The target is a bacterial DUF2200 domain-containing protein.

Target sequence: MNARLFAMRFADLYPAYVNKAEGKGRTRDEVDTIIAYATGVSSEDLHALVEDPESSTTVGEFFDQATLPANAHLITGSVCGVKVQEVDDPTMKKIRILDELIDELAKGKAMEKILR

Starting antibody Fv, with the heavy and light chains each numbered sequentially: VH: DVQLQESGPSLVKPSQTLSLTCSVTGDSSTIEIVSWIRKFPGNRLEYMGYVSYDGETGYNPSLKSRISITRDTSKNQYYLDLNSVTTEDTATYYCANTFFEYWGQGTLVTVSA VL: DIVLTQSPATLSVTPGNSVSLSCRASQSVISILHWYQQKSHESPRLLIKAIYKLVSGIPSRFSGSGSGTDFTLSINSVETEDFGMYFCQQDNWDFLTFGGGTKLEIK

Predicted starting complex, target first:
């Protein structure tokens, strides 16, 4: 499953994060802030990527180059039965960390508590 | 501009191994992954698993003990082996590319004594 | 596993009318959701990828929407060529599952 996910265009994955948050009354701006926090990618660079219909950046490429926040070790939890802190693959771990933070957003957690 | 085509037996006996081939023709330079999907009587679709060009595999947990997906890149062929079949494995079997833009025509495999 | 429940199981419509097909996920997880059409004796055909994106060559009368656990495929002004089965499919990189399908048929 990882190879198929890593080959996906990041711009095709991004709507799923926004969709989950907006389904619970949270905003795209909050999602973008969390992505920037979790990956070190500026909101400006993120928008350039996801709004370009010609973008070919893959999920694997995007997360391989991501820089986790200094407090990443404090990000624990489970999404769909997967414990984030137990993920061994470095790239997959970055993806799962973002999944956890977006799940917290969708569950109504305040931004200052998400952005540890 | 990519074509996929399934081939193999249409009838398999219970407890045997079901073996199918997916042949890829046309502009195969964009094929990174080939997946196998099956459609049961009653229109239920089930994802079975994949193999990547470089040999990485991922399998549906419900099939993990019985399934093997392999490839021969020199022939542009991809193989499905499903062991220890029962009548519940009767289905139409498809192969498809990475994001399911291209599917084979499907091949019906009946598992019957 | 994530179960996708499509409703209704069968939808009868007069050509020219508009319809909406529902797909509901059993869990609110981050997932990529796609829609497929399958006519009798044909392979599935991808219509909508990534919830909203119309695939090249698919008529603009098809559109996708939804959020959270609730997703919709809409067909504006159904044409006779649109009758057949419709499936949703989710991919959350650990599990890839299909809905049970909706049969769109002539009323």

All structures and outcomes here are computed predictions, and none is an experimental measurement.

Light serine 31, in CDR-L1, only grazes target Ala16. Is the interaction with the target likely to be reinforced by changing serine 31 to arginine?

Prediction: No, likely undermined, so the starting design remains the parent. The arginine reaches target Leu5 and Leu13 and forms a salt bridge with target Asp99, but it also approaches target Arg96. That like charge, together with contacts lost by neighbouring light Ile30, may outweigh the gains.

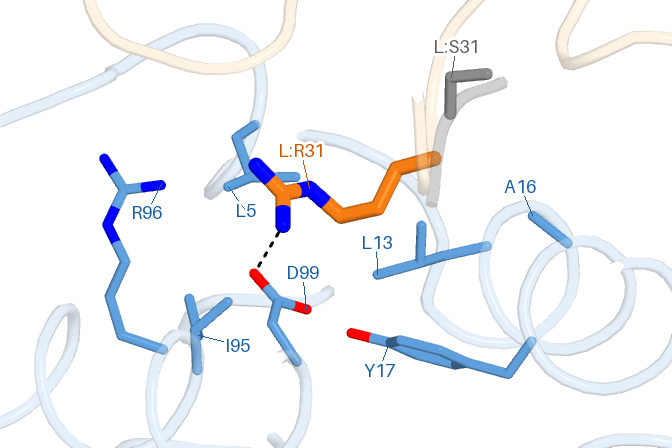
Light serine 31 (gray) to arginine (orange), with target residues including Leu5, Leu13, Arg96 and Asp99 in blue. In every panel, a dashed line is a polar contact in that particular model; the discussion ignores those that don't recur across predictions.

Light isoleucine 32, in CDR-L1, rests against target Met8 and Leu13. Would the antibody bind better or worse after changing isoleucine 32 to alanine?

Prediction: Much worse, apparently. Alanine makes no lasting contact with the target, and light Ile30 loses target Ala16 and Ile102. A lone methyl group is probably too short to cover the hydrophobic patch that isoleucine fills.

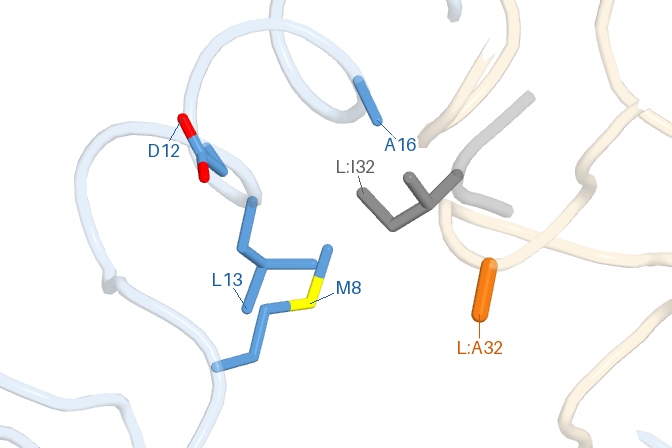
Light isoleucine 32 to alanine, with target Met8, Asp12, Leu13 and Ala16.

Light aspartate 91, in CDR-L3, forms a salt bridge with target Arg4. If I dropped aspartate 91 to glutamate from the panel, would I miss a better binder?

Prediction: Yes, keep it; it is expected to bind better, and this candidate becomes the parent. Glutamate retains the salt bridge, and light Ile51 gains contact with target Pro15. The extra methylene may let the charges pair while the rest of the light chain sits more comfortably.

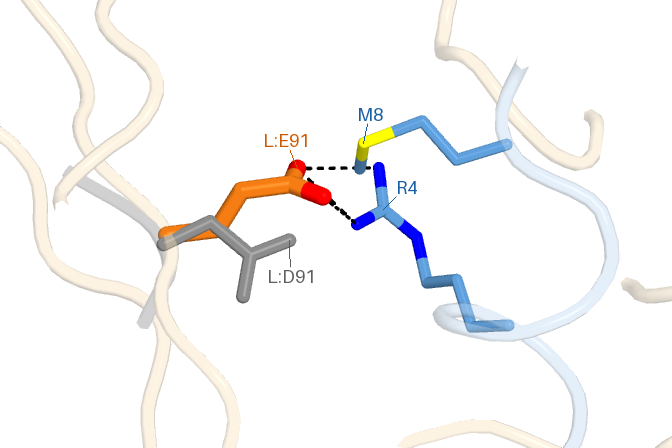
Light aspartate 91 to glutamate, with target Arg4 and Met8.

In the new parent, light serine 31 still just brushes target Ala16. How does serine 31 to alanine look for binding?

Prediction: Poor; modelled binding deteriorates sharply. Alanine meets target Leu13, but light Ala50 and Ile51 lose their contacts with target Asp12 and Pro15, respectively. Since the substitution removes only a hydroxyl, that group may help to position the surrounding loops.

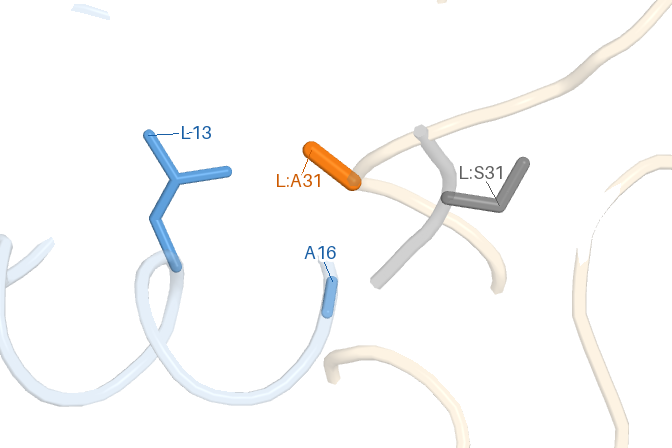
Light serine 31 to alanine, with target Leu13 and Ala16.

Is binding enhanced by light serine 31 to glycine, at that same glancing contact with target Ala16?

Prediction: No, it is expected to be greatly diminished. Glycine grazes the same residue, but light Ser28, Val29 and Ile30 lose contacts with target Lys20, Cys80 and Ala16, respectively. Glycine allows more backbone freedom, which plausibly unsettles this stretch of CDR-L1.

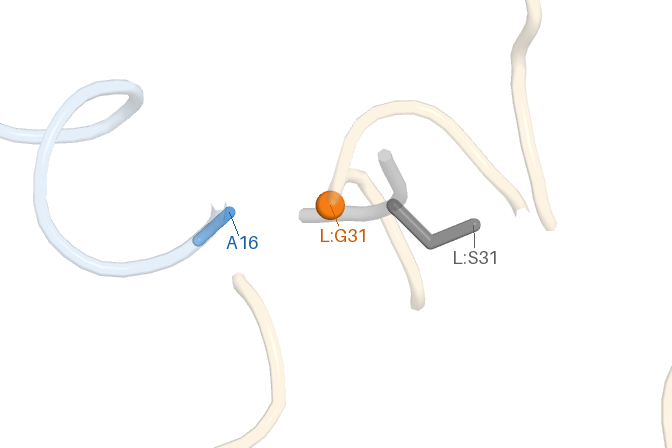
Light serine 31 to glycine, with target Ala16.

Light aspartate 94, in CDR-L3, makes a salt bridge with target Arg96. Is the interaction likely to be reinforced by changing aspartate 94 to glycine?

Prediction: No, likely left as is, and the parent keeps its aspartate. Glycine gives up the bridge and finds no steady contact in its place. The pair seems to contribute little overall, perhaps because its attraction barely repays the cost of drawing both charges away from water.

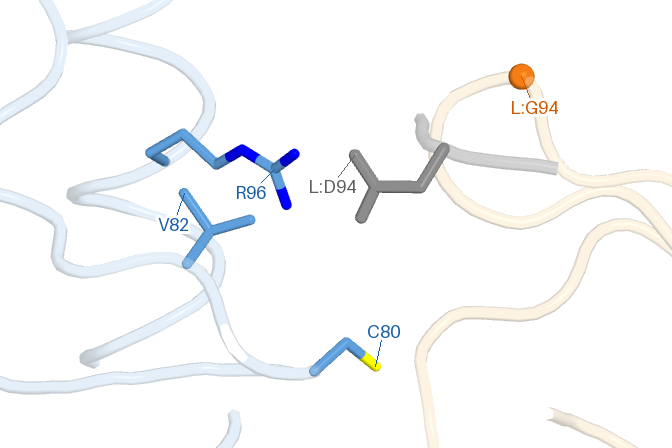
Light aspartate 94 to glycine, with target Cys80, Val82 and Arg96.

Would the antibody bind better or worse after changing light serine 31 to glutamate, where the serine only skims target Ala16?

Prediction: Far worse, apparently. Glutamate lies against target Ala16, Tyr17 and Lys20 and forms a salt bridge with the lysine. However, light Ser28 loses its backbone hydrogen bond to that lysine, and light Val29 leaves target Cys80. The new contacts seem to come at the expense of the loop's existing fit.

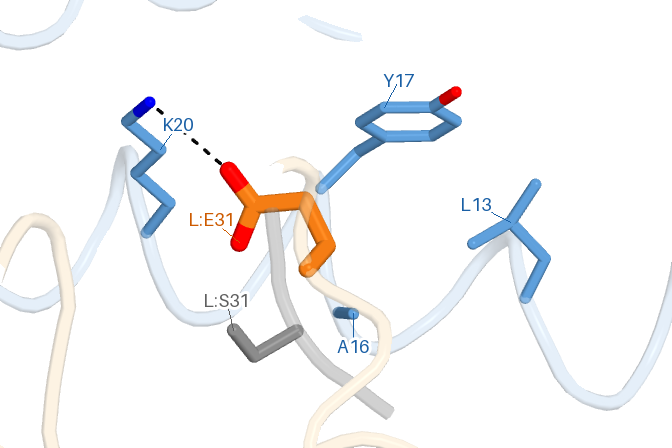
Light serine 31 to glutamate, with target Ala16, Tyr17 and Lys20.

Light serine 31 to aspartate puts a shorter acid at the faint contact with target Ala16. Would leaving it off the panel mean missing a better binder?

Prediction: No, drop it; computed binding declines. Aspartate hydrogen-bonds to target Asn19, but light Ser28 again loses target Lys20, and light Ile30 loses target Ala16. Small, acidic and basic replacements all fall short, suggesting that serine matters more for the loop's shape than for direct contact.

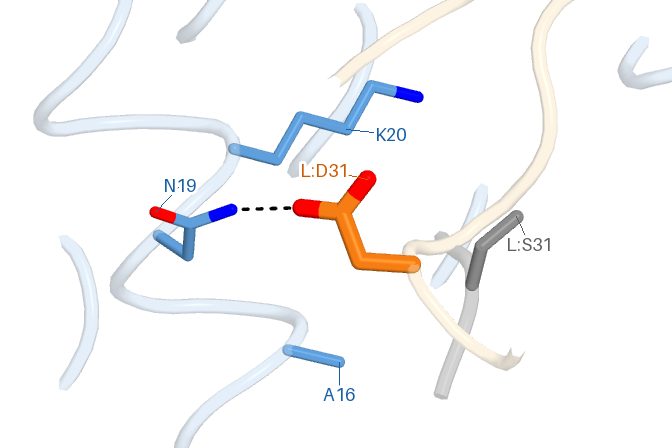
Light serine 31 to aspartate, with target Ala16, Asn19 and Lys20.

Light serine 28, in CDR-L1, hydrogen-bonds through its backbone to target Lys20. How does serine 28 to glutamine look for binding?

Prediction: Poor, with a large fall in modelled binding. The hydrogen bond disappears, and glutamine only brushes target Lys20, Cys80 and Asp103. Light Val29 and Ile30 also lose contacts, so the longer side chain probably alters how the loop lies on the target.

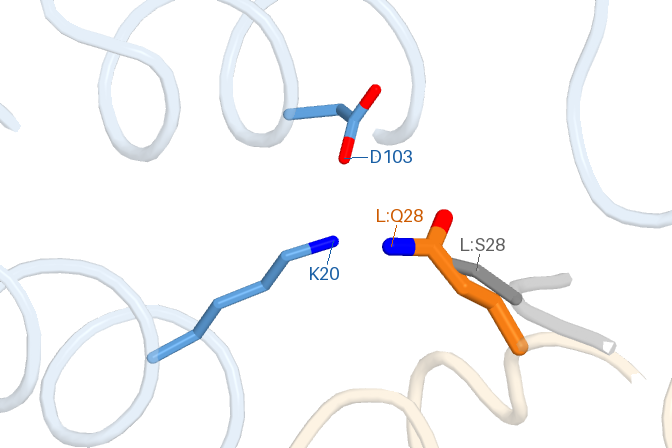
Light serine 28 to glutamine, with the parent overlaid on the new pose beside target Lys20 and Asp103.

Is binding enhanced by light serine 28 to glutamate, which places an acid where the serine's backbone bonds to target Lys20?

Prediction: No, computed binding is much diminished. A salt bridge to the lysine replaces the backbone bond, but glutamate also sits near negatively charged target Asp103. Repulsion is unlikely to be the whole explanation, since neutral glutamine also fares badly and both substitutions cost contacts at light Val29 and Ile30.

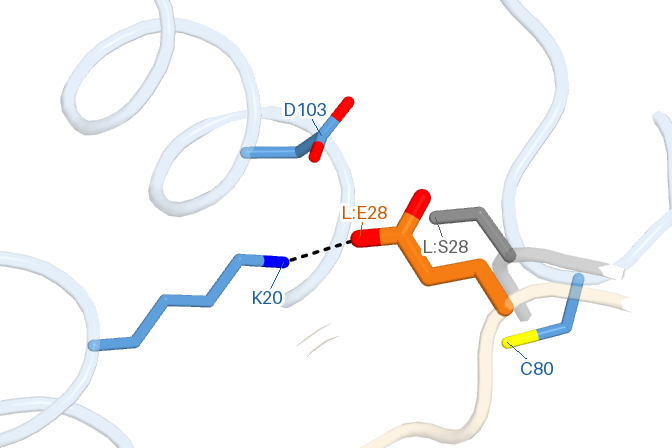
Light serine 28 to glutamate, with the parent overlaid on the new pose beside target Lys20, Cys80 and Asp103.

Light lysine 53, in CDR-L2, forms a salt bridge with target Asp12 and a hydrogen bond to the backbone of target Ala11, while lying near positively charged target Arg9. Is the interaction likely to be reinforced by changing lysine 53 to isoleucine?

Prediction: No, likely about the same, so the lysine stays. Isoleucine makes only slight contact with target Asp12. Losing the favorable polar contacts may be roughly balanced by relief from the nearby like charge.

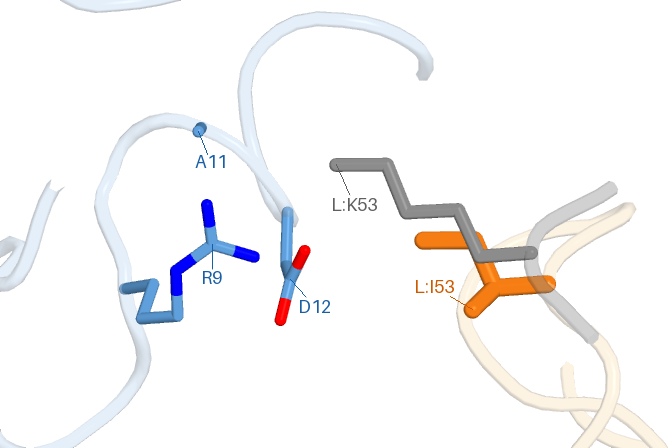
Light lysine 53 to isoleucine, with target Arg9, Ala11 and Asp12.

Heavy tyrosine 59, in CDR-H2, has no persistent contact with the target. Would the antibody bind better or worse after changing tyrosine 59 to phenylalanine?

Prediction: Neither; it should be similar, and the parent is unchanged. Phenylalanine just grazes target Met1. This position appears too peripheral for the loss of a hydroxyl to matter.

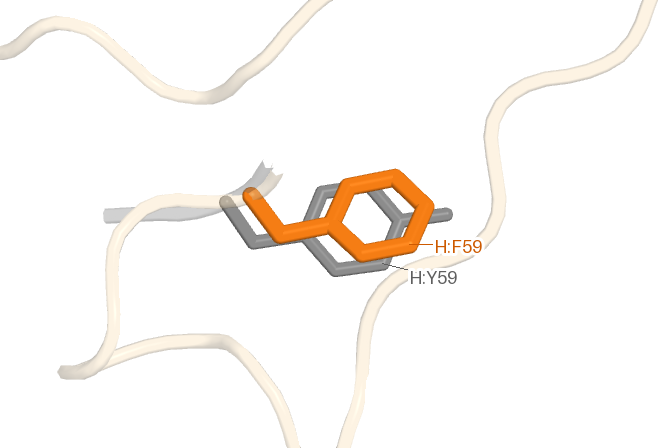
Heavy tyrosine 59 to phenylalanine, with no target residue near enough to be drawn.

Light alanine 50, in CDR-L2, sits against target Asp12. If I left alanine 50 to arginine off the panel, would I miss a better binder?

Prediction: No, drop it; binding is expected to decline. Arginine keeps the contact and adds a salt bridge to the aspartate. Elsewhere, hydrogen bonds vanish between heavy Glu56 and target Ala3 and between light Ser28 and target Lys20. Accommodating the long side chain may disturb the wider fit despite the matching charge.

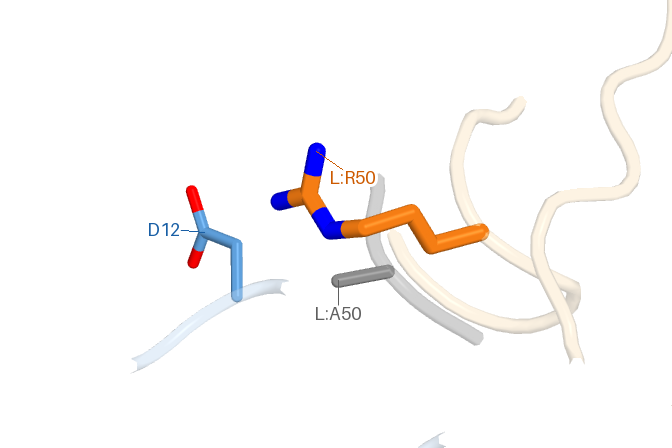
Light alanine 50 to arginine, with target Asp12.

Heavy phenylalanine 99, in CDR-H3, lies against target Ala7 and Met8. How does phenylalanine 99 to histidine look for binding?

Prediction: Promising: modelled binding improves, and this candidate, which also carries light Glu91, becomes the parent. Histidine touches the same residues more faintly, while heavy Tyr50 gains contact with target Arg4. A smaller, more polar ring may suit this spot, but the contacts do not clearly explain the gain.

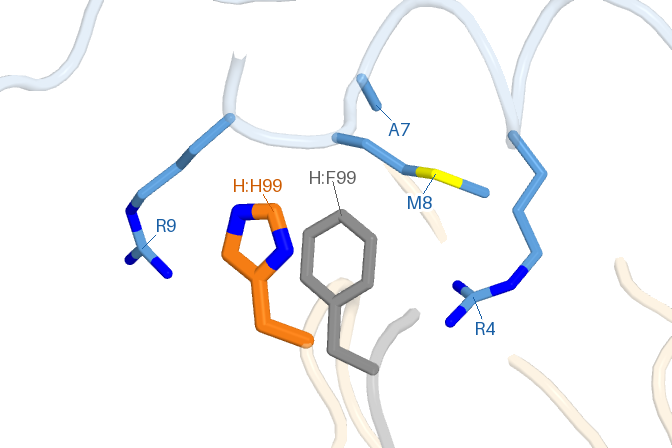
Heavy phenylalanine 99 to histidine, with target Arg4, Ala7, Met8 and Arg9.

Light tryptophan 93, in CDR-L3, nestles among target Leu5, Leu13, Met92, Ile95 and Arg96 and hydrogen-bonds to target Asp99. Is binding enhanced by changing tryptophan 93 to tyrosine?

Prediction: Yes, computed binding is enhanced, and the substitution joins light Glu91 and heavy His99 in the parent. Tyrosine gives up target Leu13 but keeps the other packing. It hydrogen-bonds to target Tyr17 and Asp99, and its backbone bonds to target Asn2 and Arg4. The backbone of light Asn92 also engages that arginine, although some heavy-chain contacts are lost. The phenol probably suits a hydrophobic pocket that also offers polar partners for a hydroxyl.

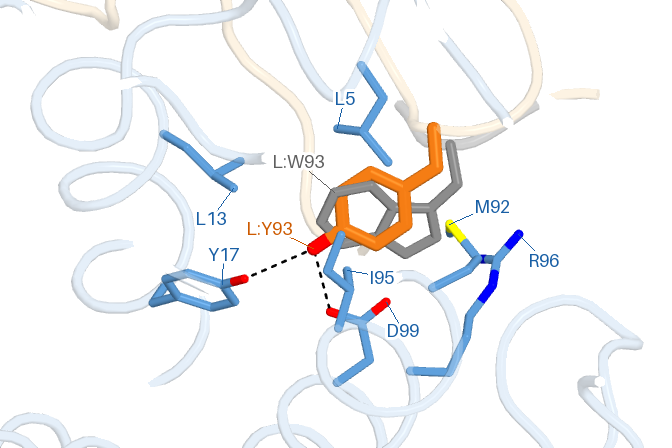
Light tryptophan 93 to tyrosine, with target Leu5, Tyr17, Met92, Ile95, Arg96 and Asp99.

In this parent, light alanine 50 still rests on target Asp12. Is the interaction likely to be reinforced by changing alanine 50 to leucine?

Prediction: No, likely severely undermined. Leucine touches target Met8 as well as Asp12, but the antibody shifts on the target, and heavy Glu56 loses target Asn2 and Ala3. Taken with the arginine result, this suggests there is little room here for a large side chain, whether charged or hydrophobic.

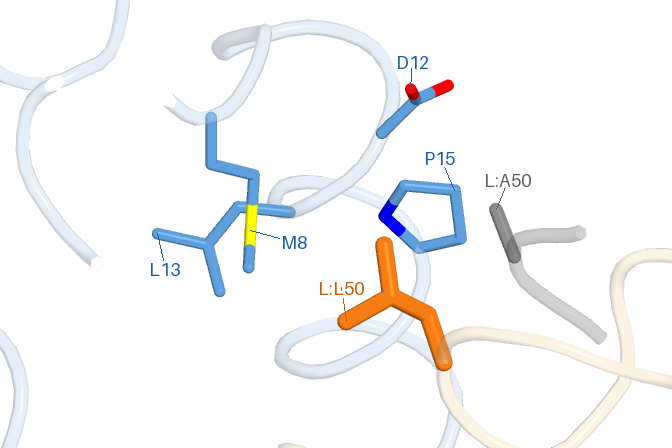
Light alanine 50 to leucine, with target Met8, Asp12, Leu13 and Pro15.

Light tyrosine 93 fills the pocket around target Leu5, Met92, Ile95 and Arg96, with hydrogen bonds to target Asn2, Arg4, Tyr17 and Asp99. Would the antibody bind better or worse after changing tyrosine 93 to proline?

Prediction: Much worse, apparently. Proline retains only the contact with target Leu5, and light Asn92 loses its backbone bond to target Arg4. Lacking an aromatic ring, a hydroxyl and a backbone NH, proline probably can neither fill the pocket nor sustain its hydrogen bonds.

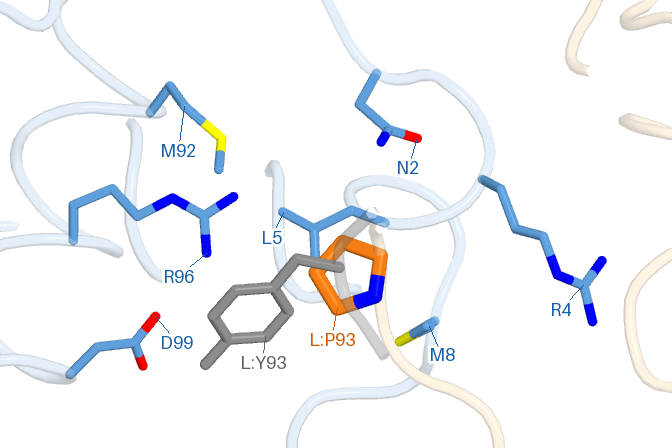
Light tyrosine 93 to proline, with target Asn2, Arg4, Leu5, Met92, Arg96 and Asp99.

Light tyrosine 52, in CDR-L2, leans on target Pro15. Would dropping tyrosine 52 to leucine from the panel mean missing a better binder?

Prediction: No, drop it; modelled binding declines steeply. Leucine finds no stable target contact, heavy Glu56 loses target Asn2, and light Tyr93 loses its backbone bond to target Arg4. Aromatic rings often pack well against proline, and this contact may help steady the whole antibody.

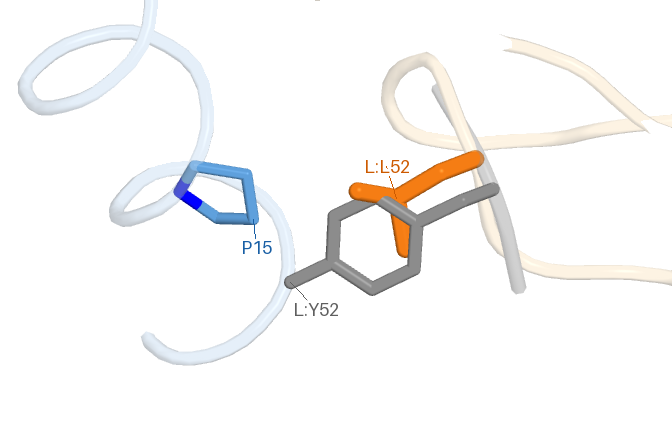
Light tyrosine 52 to leucine, with target Pro15.

Which candidate comes out best overall?

Prediction: The one combining light aspartate 91 to glutamate, heavy phenylalanine 99 to histidine and light tryptophan 93 to tyrosine. It is expected to bind far better than the starting design, and its interface is modelled with confidence.

Its sequence is: VH: DVQLQESGPSLVKPSQTLSLTCSVTGDSSTIEIVSWIRKFPGNRLEYMGYVSYDGETGYNPSLKSRISITRDTSKNQYYLDLNSVTTEDTATYYCANTHFEYWGQGTLVTVSA VL: DIVLTQSPATLSVTPGNSVSLSCRASQSVISILHWYQQKSHESPRLLIKAIYKLVSGIPSRFSGSGSGTDFTLSINSVETEDFGMYFCQQENYDFLTFGGGTKLEIK

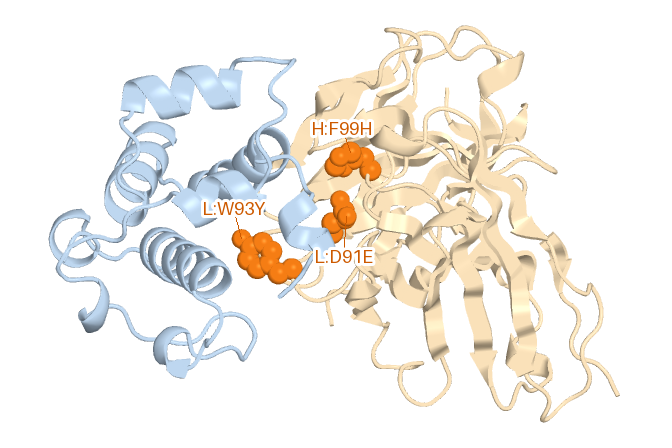
The whole final complex, with the target in pale blue, the antibody in pale orange and the substituted side chains as orange spheres.

What does this target want from a binder?

The predictions favor an interface carried largely by the light chain. In CDR-L3, they prefer glutamate over aspartate at light position 91, opposite target Arg4. At light position 93 they prefer tyrosine, whose ring packs among target Leu5, Met92 and Ile95 while its hydroxyl can reach target Tyr17 and Asp99. On the heavy chain, histidine is favored over phenylalanine at position 99, where it lies against target Met8 and Arg9 in the final model.

They also favor keeping hydrophobic bulk at light Ile32, over target Met8 and Leu13, and an aromatic ring at light Tyr52, against target Pro15. Light Ala50 appears best kept small, and light Ser28 and Ser31 outperform every replacement tried. Light Lys53, light Asp94 and heavy Tyr59 look more tolerant, though each is tested with only one substitution.

The predictions argue against stripping away packing side chains, crowding light position 50 or assuming that a residue with little target contact is free to change. They also caution against adding a charge simply because an opposite one is near: every candidate that forms a new salt bridge from light position 28, 31 or 50 loses contacts elsewhere and is predicted to bind worse.